A tryptophan on a strand of the target, with a phenylalanine and an acidic loop nearby, marks the site this antibody Fv is modelled to bind. The target is a CDC48 N-terminal subdomain domain-containing protein from Thermofilum. All structures and binding outcomes here are computed rather than measured.

Target sequence: MAMQRKERRLRLRWREEVPAGKAFMHPDTMNELSISSDIEVVIAGKKKLYFTAMPNESVPRGEVWCNTDELKSNGVADNSIATIRAKRVE

Starting design: VH: EVQLVESGGGLVQPGGSLRLSCAASGFTFREHVTHWVRQAPGKGLEWVASIVAFLNLYYYADSVKGRFTISADTSKNTAYLQMNSLRAEDTAVYYCARRESGPSPGRRLDYWGQGTLVTVSS VL: DIQMTQSPSSLSASVGDRVTITCRASQSISNRVAWYQQKPGKAPKLLIYSASNLQSGVPSRFSGSRSGTDFTLTISSLQPEDFATYYCQQANKRSGSKLTFGQGTKVEIK

Folding the sequences together gives this model.
Amino acid sequence: MAMQRKERRLRLRWREEVPAGKAFMHPDTMNELSISSDIEVVIAGKKKLYFTAMPNESVPRGEVWCNTDELKSNGVADNSIATIRAKRVE
Amino acid sequence: EVQLVESGGGLVQPGGSLRLSCAASGFTFREHVTHWVRQAPGKGLEWVASIVAFLNLYYYADSVKGRFTISADTSKNTAYLQMNSLRAEDTAVYYCARRESGPSPGRRLDYWGQGTLVTVSS
Amino acid sequence: DIQMTQSPSSLSASVGDRVTITCRASQSISNRVAWYQQKPGKAPKLLIYSASNLQSGVPSRFSGSRSGTDFTLTISSLQPEDFATYYCQQANKRSGSKLTFGQGTKVEIK
């Protein structure tokens, strides 16, 4: 079978209440992308960030909520579009 | 008008329990962070606990971990602080305070309640 | 945990004086500092956030500044209503919701 990961372009949001290292996502979005834990976040210009995904129904399906300071320190603006996929297990 | 009103304070013996309430009005409670901050008589401010109800995130000061539980009922716009195994050093006025929400709100407590007194004494 | 060391613990001043209060953070915390005023029997009132931003409704005689891990609250010309206790406060940037207060500075009439 193909080893390609399911992926989707989603909007990253600055949320100061989200702890560093975590990314909150809607549970349905996580299921559709086969995400159970860690995610890879790919931003234009090939920057890759890694988070532990946390399911929460309060997060809009089109969004991923991350810590404001963590995204800012990586040069990622609020409402940035990124490709979201499960992190490869090695 | 933004308001926060604490209640549930009183006199309790060491080892006892109390539940404090923080009733909120004039804003969308579940979209904000609620903090409990206490002040012992003649002393400074000490952060106690925080809740981000809509994300199920809970934070505690080391001095209260394992004894206090913060919770919320968003349908009633109310936060709670369950205080168990109370000690004399827990004697204080307990304030609830709101942190402004948003992507870059700054880390500030812009609205505070009036406080409720908890006295832990035999 | 990040500690905030506030100094002085008290000071005496006259109306019209320039008053300076300092907080030092035990680690780098960027500009994540707020300042509060508290009068006896009242809840604290926010004065300054993000180290230097004046909260709406606060008189312009209040200002804040940062130099590295040192944060300063200044009252340029003390007024009778400014005799109070002042606190600095930081927020932990990794957790987003953990807070620490300085021990306070009581400003008394001379």

Numbering runs sequentially along each chain and follows no antibody scheme. Binder residues are marked VH or VL, and the others belong to the target.

At the start, CDR-H2 supplies a hydrophobic face. VH Val52 rests against Glu17, VH Phe54 against Glu17 and Trp65, VH Leu55 against Phe24 and Trp65, and VH Leu57 against Pro19 and Phe24. In CDR-H3, VH Pro103 meets Trp14. VL Arg32 forms a salt bridge with Asp69, while the backbones of VL Lys93 and VL Arg94 hydrogen-bond to Asn67 and Ala20, respectively.

## Step 1: VH 57, 99 and 105

The variant carrying VH Leu57Val, VH Arg99Val and VH Pro105Phe has far lower predicted affinity than the starting design. It shortens the leucine lying against Pro19 and Phe24, removes a positive charge near Glu16 and Glu17, and replaces a rigid proline near Glu16. No reliable bound structure emerges, and the three effects cannot be separated.

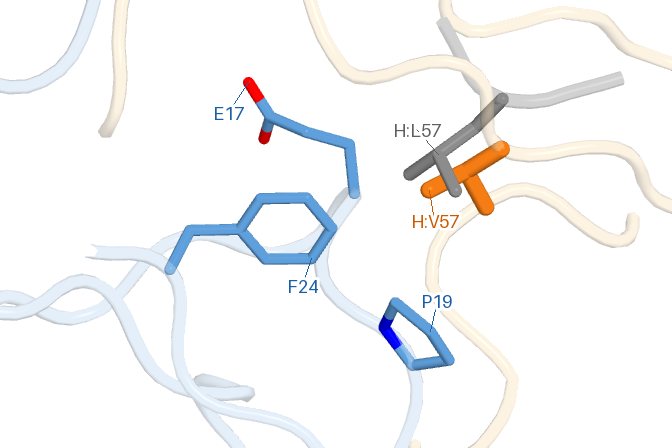
VH Leu57Val, with the old side chain in gray, the new one in orange, and target Glu17, Pro19 and Phe24 in blue. The close-ups each come from a single predicted structure, whose polar contacts are dashed; only those that persist from model to model count as bonds in the text.

## Step 2: VH 54, 55 and 103

With VH Phe54Tyr, VH Leu55Met and VH Pro103Ala, predicted binding weakens. The tyrosine hydrogen-bonds to Arg15 and Glu17, and the methionine still covers Phe24 and Trp65. However, the alanine gives up the proline's packing against Trp14 and its backbone hydrogen bond to Thr68, and VH Leu57 loses Pro19. These losses may outweigh the new bonds.

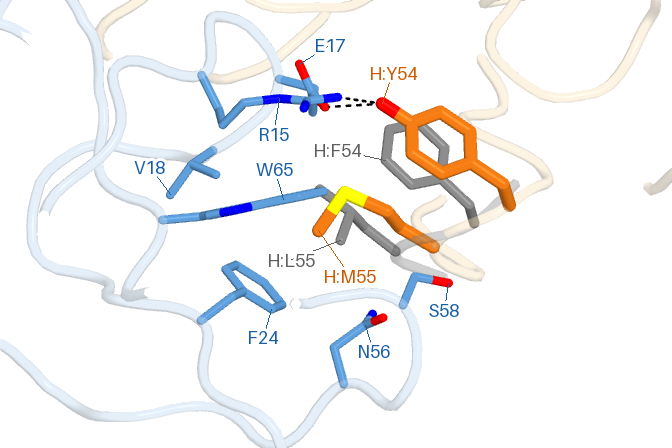
VH Phe54Tyr and VH Leu55Met beside target Arg15, Glu17, Phe24 and Trp65.

## Step 3: VH 56

Following VH Asn56Leu, the complex shows essentially unchanged predicted binding. The asparagine only grazes the target's own Asn56, and the leucine finds no lasting partner. Added hydrophobicity presumably gains little without a surface to bury it against, and the mutation is not kept.

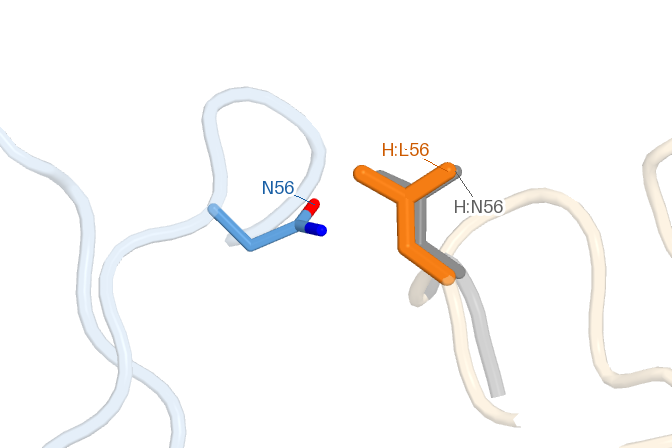
VH Asn56Leu beside target Asn56.

## Step 4: VH 57

VH Leu57Phe sharply decreases predicted affinity relative to the running best. Leucine fits against Pro19 and Phe24, whereas the phenylalanine variant cannot be placed with confidence. A rigid ring may be too bulky here. The smaller valine of step 1 also appears in a poor variant, though alongside other mutations.

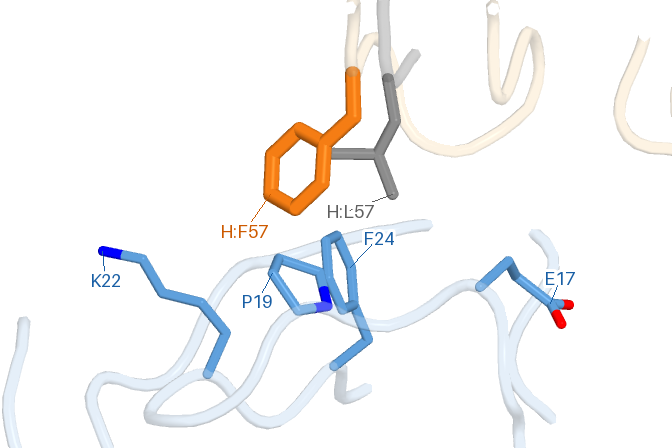
VH Leu57Phe with target Glu17, Pro19, Lys22 and Phe24.

## Step 5: VH 99

With VH Arg99Met, modelled binding weakens greatly. The arginine makes only glancing contact with Glu16 and Glu17, yet no dependable complex forms without it. Methionine is long but uncharged, so the arginine may matter by attracting the acidic loop or by supporting the shape of CDR-H3.

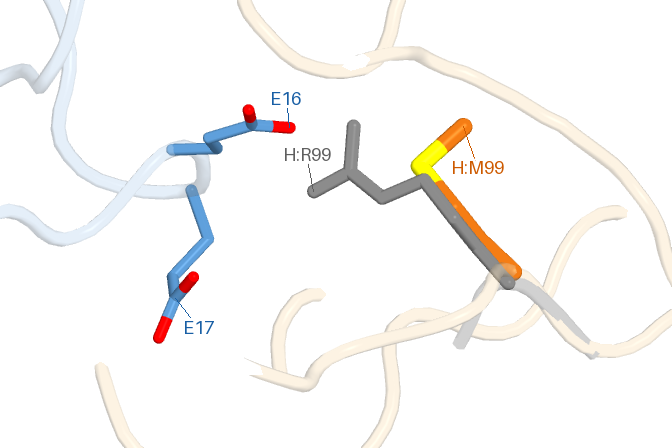
VH Arg99Met overlaid on the earlier design's pose, near target Glu16 and Glu17.

## Step 6: VH 59 and 99, VL 32

Following VH Tyr59Lys, VH Arg99Asn and VL Arg32Glu, the complex shows severely impaired predicted binding. The tyrosine at the edge of Glu17 and Pro19 is gone, as is VH Arg99, and an acid replaces the salt-bridge partner of Asp69. Repulsion is plausible, but the bound structure is too uncertain to show it. The starting design remains the running best.

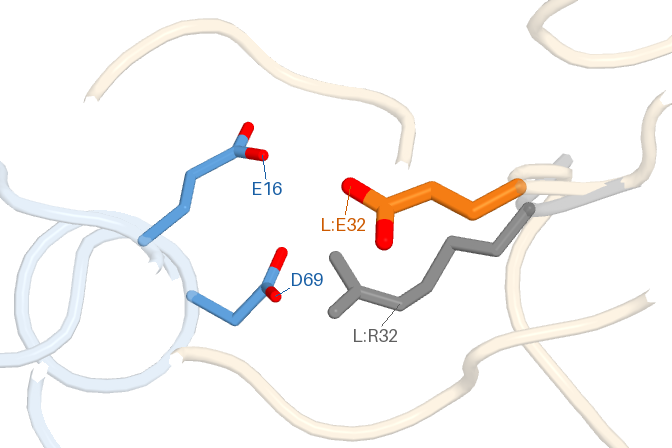
VL Arg32Glu overlaid on the earlier design's pose, near target Glu16 and Asp69.

## Step 7: VH 103, VL 95

The variant carrying VH Pro103Arg and VL Ser95Val has increased predicted affinity and becomes the running best. The contacts do not explain why. The new arginine loses the proline's hold on Trp14 and Thr68 and lies near the like-charged Arg13, while VL Arg32 now sits close to Lys72. The serine brushes Glu17 and Pro19, and the valine only Pro19. Neither mutation can take the credit alone.

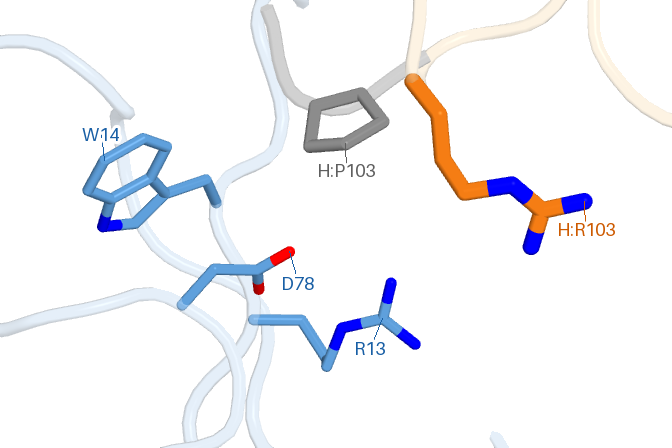
VH Pro103Arg with target Arg13, Trp14 and Asp78.

## Step 8: VH 107, VL 94

With VH Arg107Val and VL Arg94Lys, predicted binding weakens sharply. In the running best, VH Arg107 lies against Glu16 and forms a salt bridge with it, while valine makes no stable contact. The lysine preserves both the packing and the backbone hydrogen bond with Ala20, making the VH mutation the likelier cause.

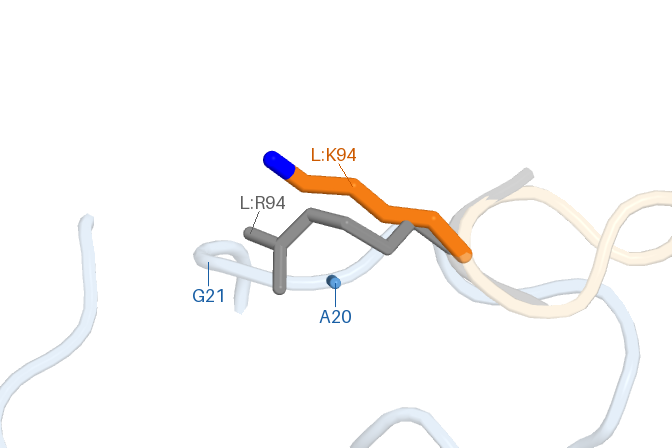
VL Arg94Lys beside target Ala20 and Gly21.

## Step 9: VH 107

Following VH Arg107Phe, the complex shows impaired predicted binding. The salt bridge and packing with Glu16 disappear, and the ring finds no substitute. This single mutation suggests that bulk cannot replace a long, positively charged hydrogen-bond donor beside the glutamate.

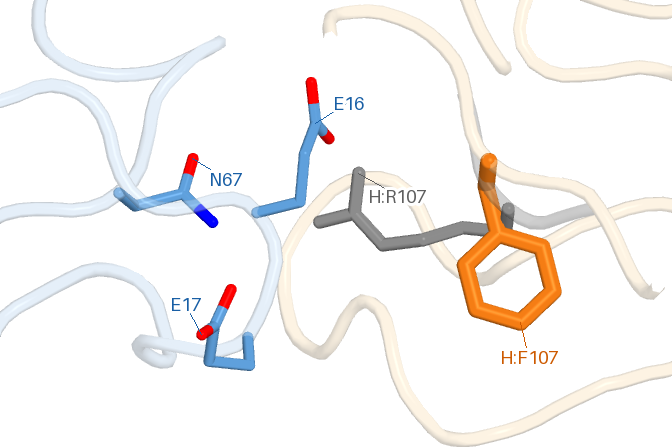
VH Arg107Phe with target Glu16, Glu17 and Asn67.

## Step 10: VH 59, VL 96

Together, VH Tyr59Met and VL Gly96Lys greatly decrease computed affinity relative to the running best. The original residues just reach Pro19 and Glu16, respectively, and the variant has no trustworthy placement. Such light contacts do not account for the loss, although either residue might help shape its loop.

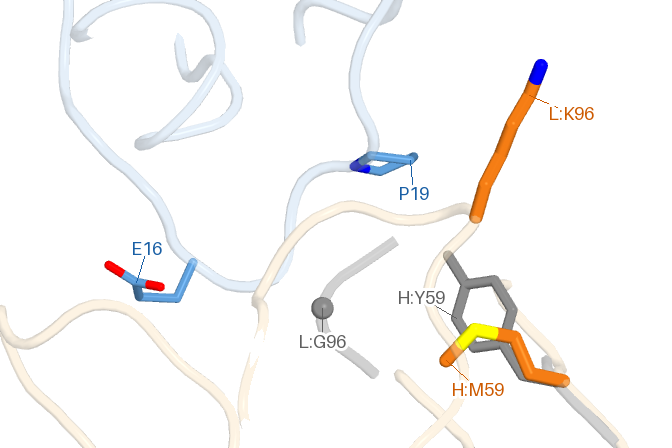
VL Gly96Lys and VH Tyr59Met overlaid on the earlier design's pose, near target Glu16 and Pro19.

## Step 11: VH 106

With VH Gly106Lys, predicted binding weakens greatly. The glycine skims Glu16, but the lysine makes no lasting contact despite its complementary charge. VH Arg99 gains a salt bridge to Glu16, while VH Phe54 loses its packing with Glu17 and VH Leu55 with Asn56. A side chain here may shift the fit as far away as CDR-H2.

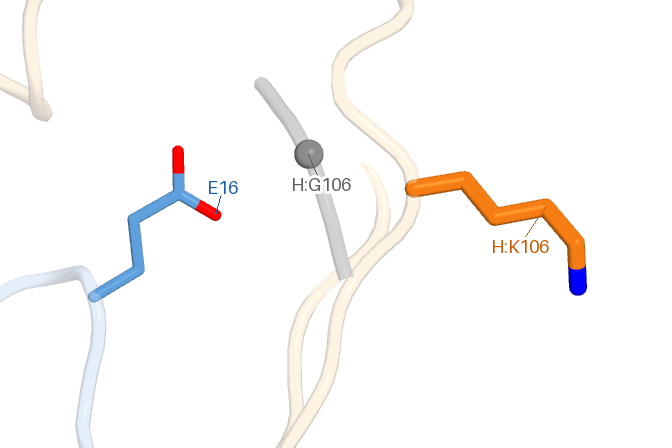
VH Gly106Lys beside target Glu16.

## Step 12: VH 102

Following VH Gly102Glu, the complex shows strongly impaired predicted binding. Glycine lies lightly along Arg15, Glu16 and Glu17, whereas glutamate grazes Trp14 and Arg15. New contacts from VH Phe54 and VH Arg99 do not compensate. Extra bulk and negative charge probably suit a position beside two target glutamates poorly.

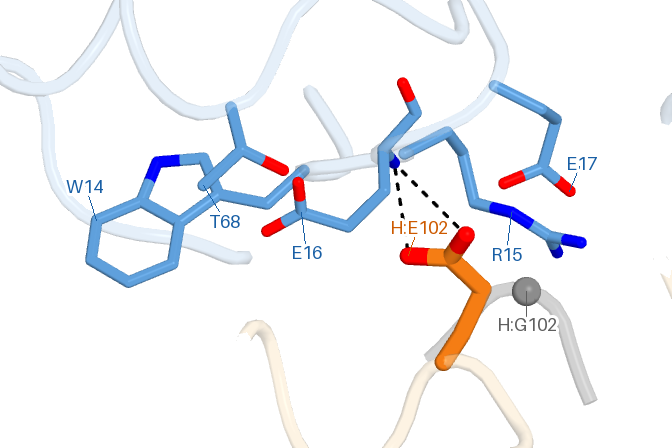
VH Gly102Glu with target Trp14, Arg15, Glu16, Glu17 and Thr68.

## Step 13: VH 101

VH Ser101Ala increases predicted affinity and is carried into the running best. Serine has no stable target contact, but alanine settles against Glu17. The neighboring VH Gly102 gains backbone hydrogen bonds to Glu16 and Glu17, and VH Arg103 now rests on Trp14. Removing a hydroxyl seems to let this stretch of CDR-H3 sit closer to the target.

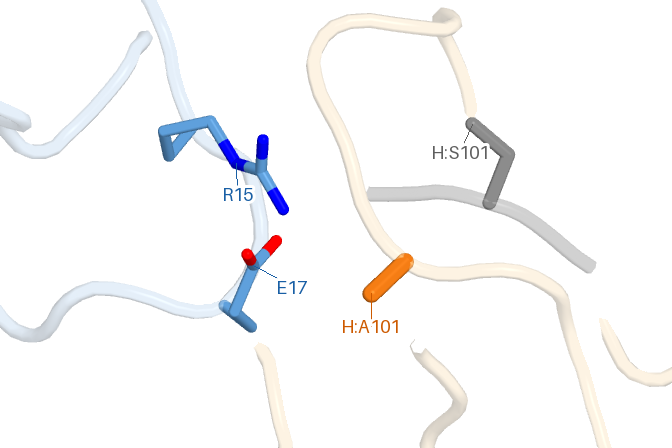
VH Ser101Ala beside target Arg15 and Glu17.

## Step 14: VH 54 and 104, VL 32

With VH Phe54Tyr, VH Ser104Glu and VL Arg32Lys, predicted binding improves, and all three join the running best. The tyrosine trades packing against Glu17 and Trp65 for a hydrogen bond to Glu17 and a backbone bond to Ser58. Where serine only brushes Glu16, the glutamate lies against Thr68 and forms a salt bridge with Lys72.

VL Lys32 gives up salt bridges to Glu16 and Asp69 but also escapes the like charge of Lys72. Elsewhere, VH Arg103 gains a backbone bond to Thr68, and VH Pro105 and VH Gly106 engage Glu16. The gain belongs to the combination, and the same tyrosine appears in the weaker variant of step 2.

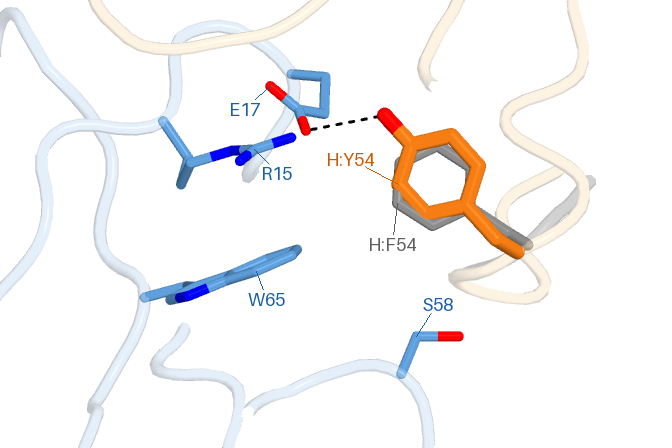
VH Phe54Tyr with target Arg15, Glu17, Ser58 and Trp65.

## Step 15: VH 55 and 57

Following VH Leu55Ile and VH Leu57Ser, the complex shows severely impaired predicted binding. The two leucines together cover Pro19, Phe24, Asn56 and Trp65, and their replacement leaves no convincing bound structure. Isoleucine branches nearer the backbone and serine is small and polar, so either could spoil the hydrophobic fit.

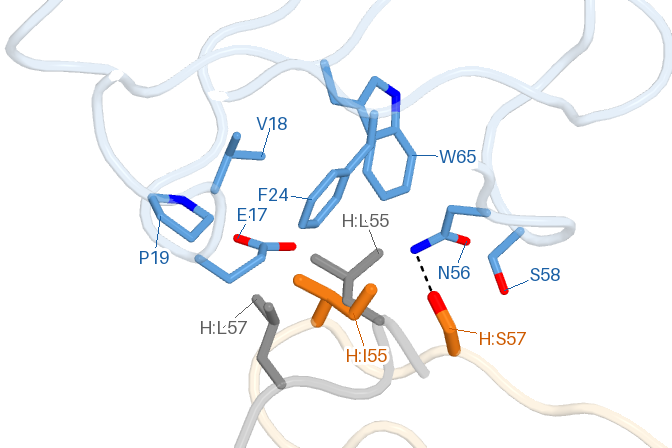
VH Leu55Ile and VH Leu57Ser with target Pro19, Phe24, Asn56 and Trp65.

## Step 16: VH 59, 99 and 107

The variant carrying VH Tyr59Arg, VH Arg99Gln and VH Arg107Asn has far lower predicted affinity than the running best. Neutral amides replace two arginines near Glu16, including VH Arg107, which by now hydrogen-bonds to its backbone. Adding a positive charge near Pro19 apparently cannot make up for them, though the variant's own contacts remain uncertain.

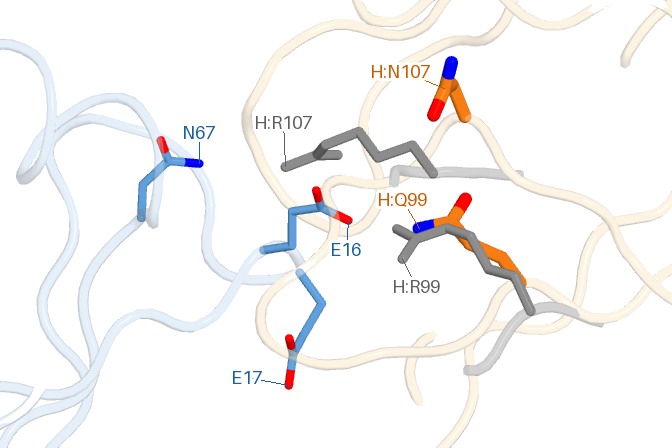
VH Arg107Asn and VH Arg99Gln overlaid on the earlier design's pose, near target Glu16, Glu17 and Asn67.

## Step 17: VH 99 and 107, VL 94

With VH Arg99Lys, VH Arg107Leu and VL Arg94Phe, modelled binding weakens sharply. Lysine keeps the charge near Glu16 and Glu17, but the leucine side chain cannot hydrogen-bond to Glu16, and a ring replaces the arginine against Ala20. With no reliable complex and three mutations at once, whether lysine alone would serve remains open.

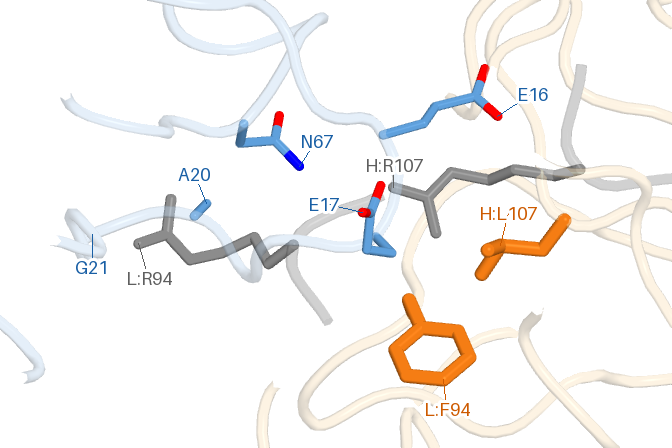
VL Arg94Phe and VH Arg107Leu overlaid on the earlier design's pose, near target Glu16, Glu17, Ala20, Gly21 and Asn67.

## The final design

The best design overall comes from step 14 and is predicted to bind far better than the start. It carries VH Phe54Tyr, VH Ser101Ala, VH Pro103Arg, VH Ser104Glu, VL Arg32Lys and VL Ser95Val.

Final sequence: VH: EVQLVESGGGLVQPGGSLRLSCAASGFTFREHVTHWVRQAPGKGLEWVASIVAYLNLYYYADSVKGRFTISADTSKNTAYLQMNSLRAEDTAVYYCARREAGREPGRRLDYWGQGTLVTVSS VL: DIQMTQSPSSLSASVGDRVTITCRASQSISNKVAWYQQKPGKAPKLLIYSASNLQSGVPSRFSGSRSGTDFTLTISSLQPEDFATYYCQQANKRVGSKLTFGQGTKVEIK

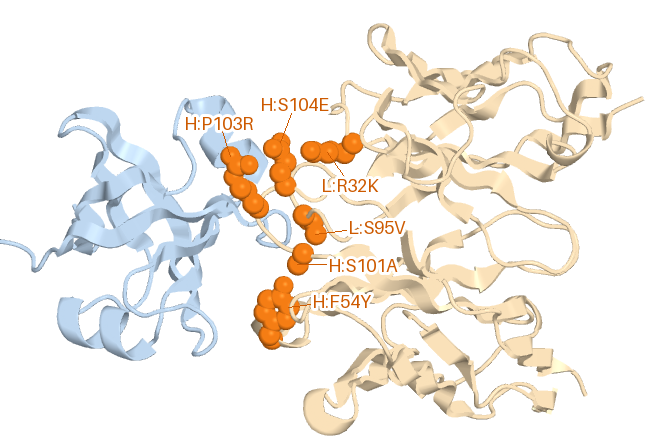
The whole final complex, with the target in pale blue, the binder in pale orange, and side chains that differ from the start as orange spheres.

## What the target wants

The predictions favor a CDR-H3 that closely follows Glu16 and Glu17, with alanine at VH 101, glycines at VH 102 and 106, and arginines at VH 99 and 107. They also favor keeping leucines at VH 55 and 57 over the patch formed by Pro19, Phe24 and Trp65.

Around this core, the favored design pairs opposite charges: VH Glu31 with Arg15, VH Arg103 with Asp78, and VH Glu104 with Lys72. VH Tyr54 hydrogen-bonds to Glu17, and VL Arg94 holds the backbone of Ala20, although none of these outer contributions is tested alone.

The models argue against an aromatic ring at VH 57, large charged side chains in place of the two glycines, and hydrophobic replacements for VH Arg99 or VH Arg107. Near this acidic loop, even a residue with little direct contact can be costly to change.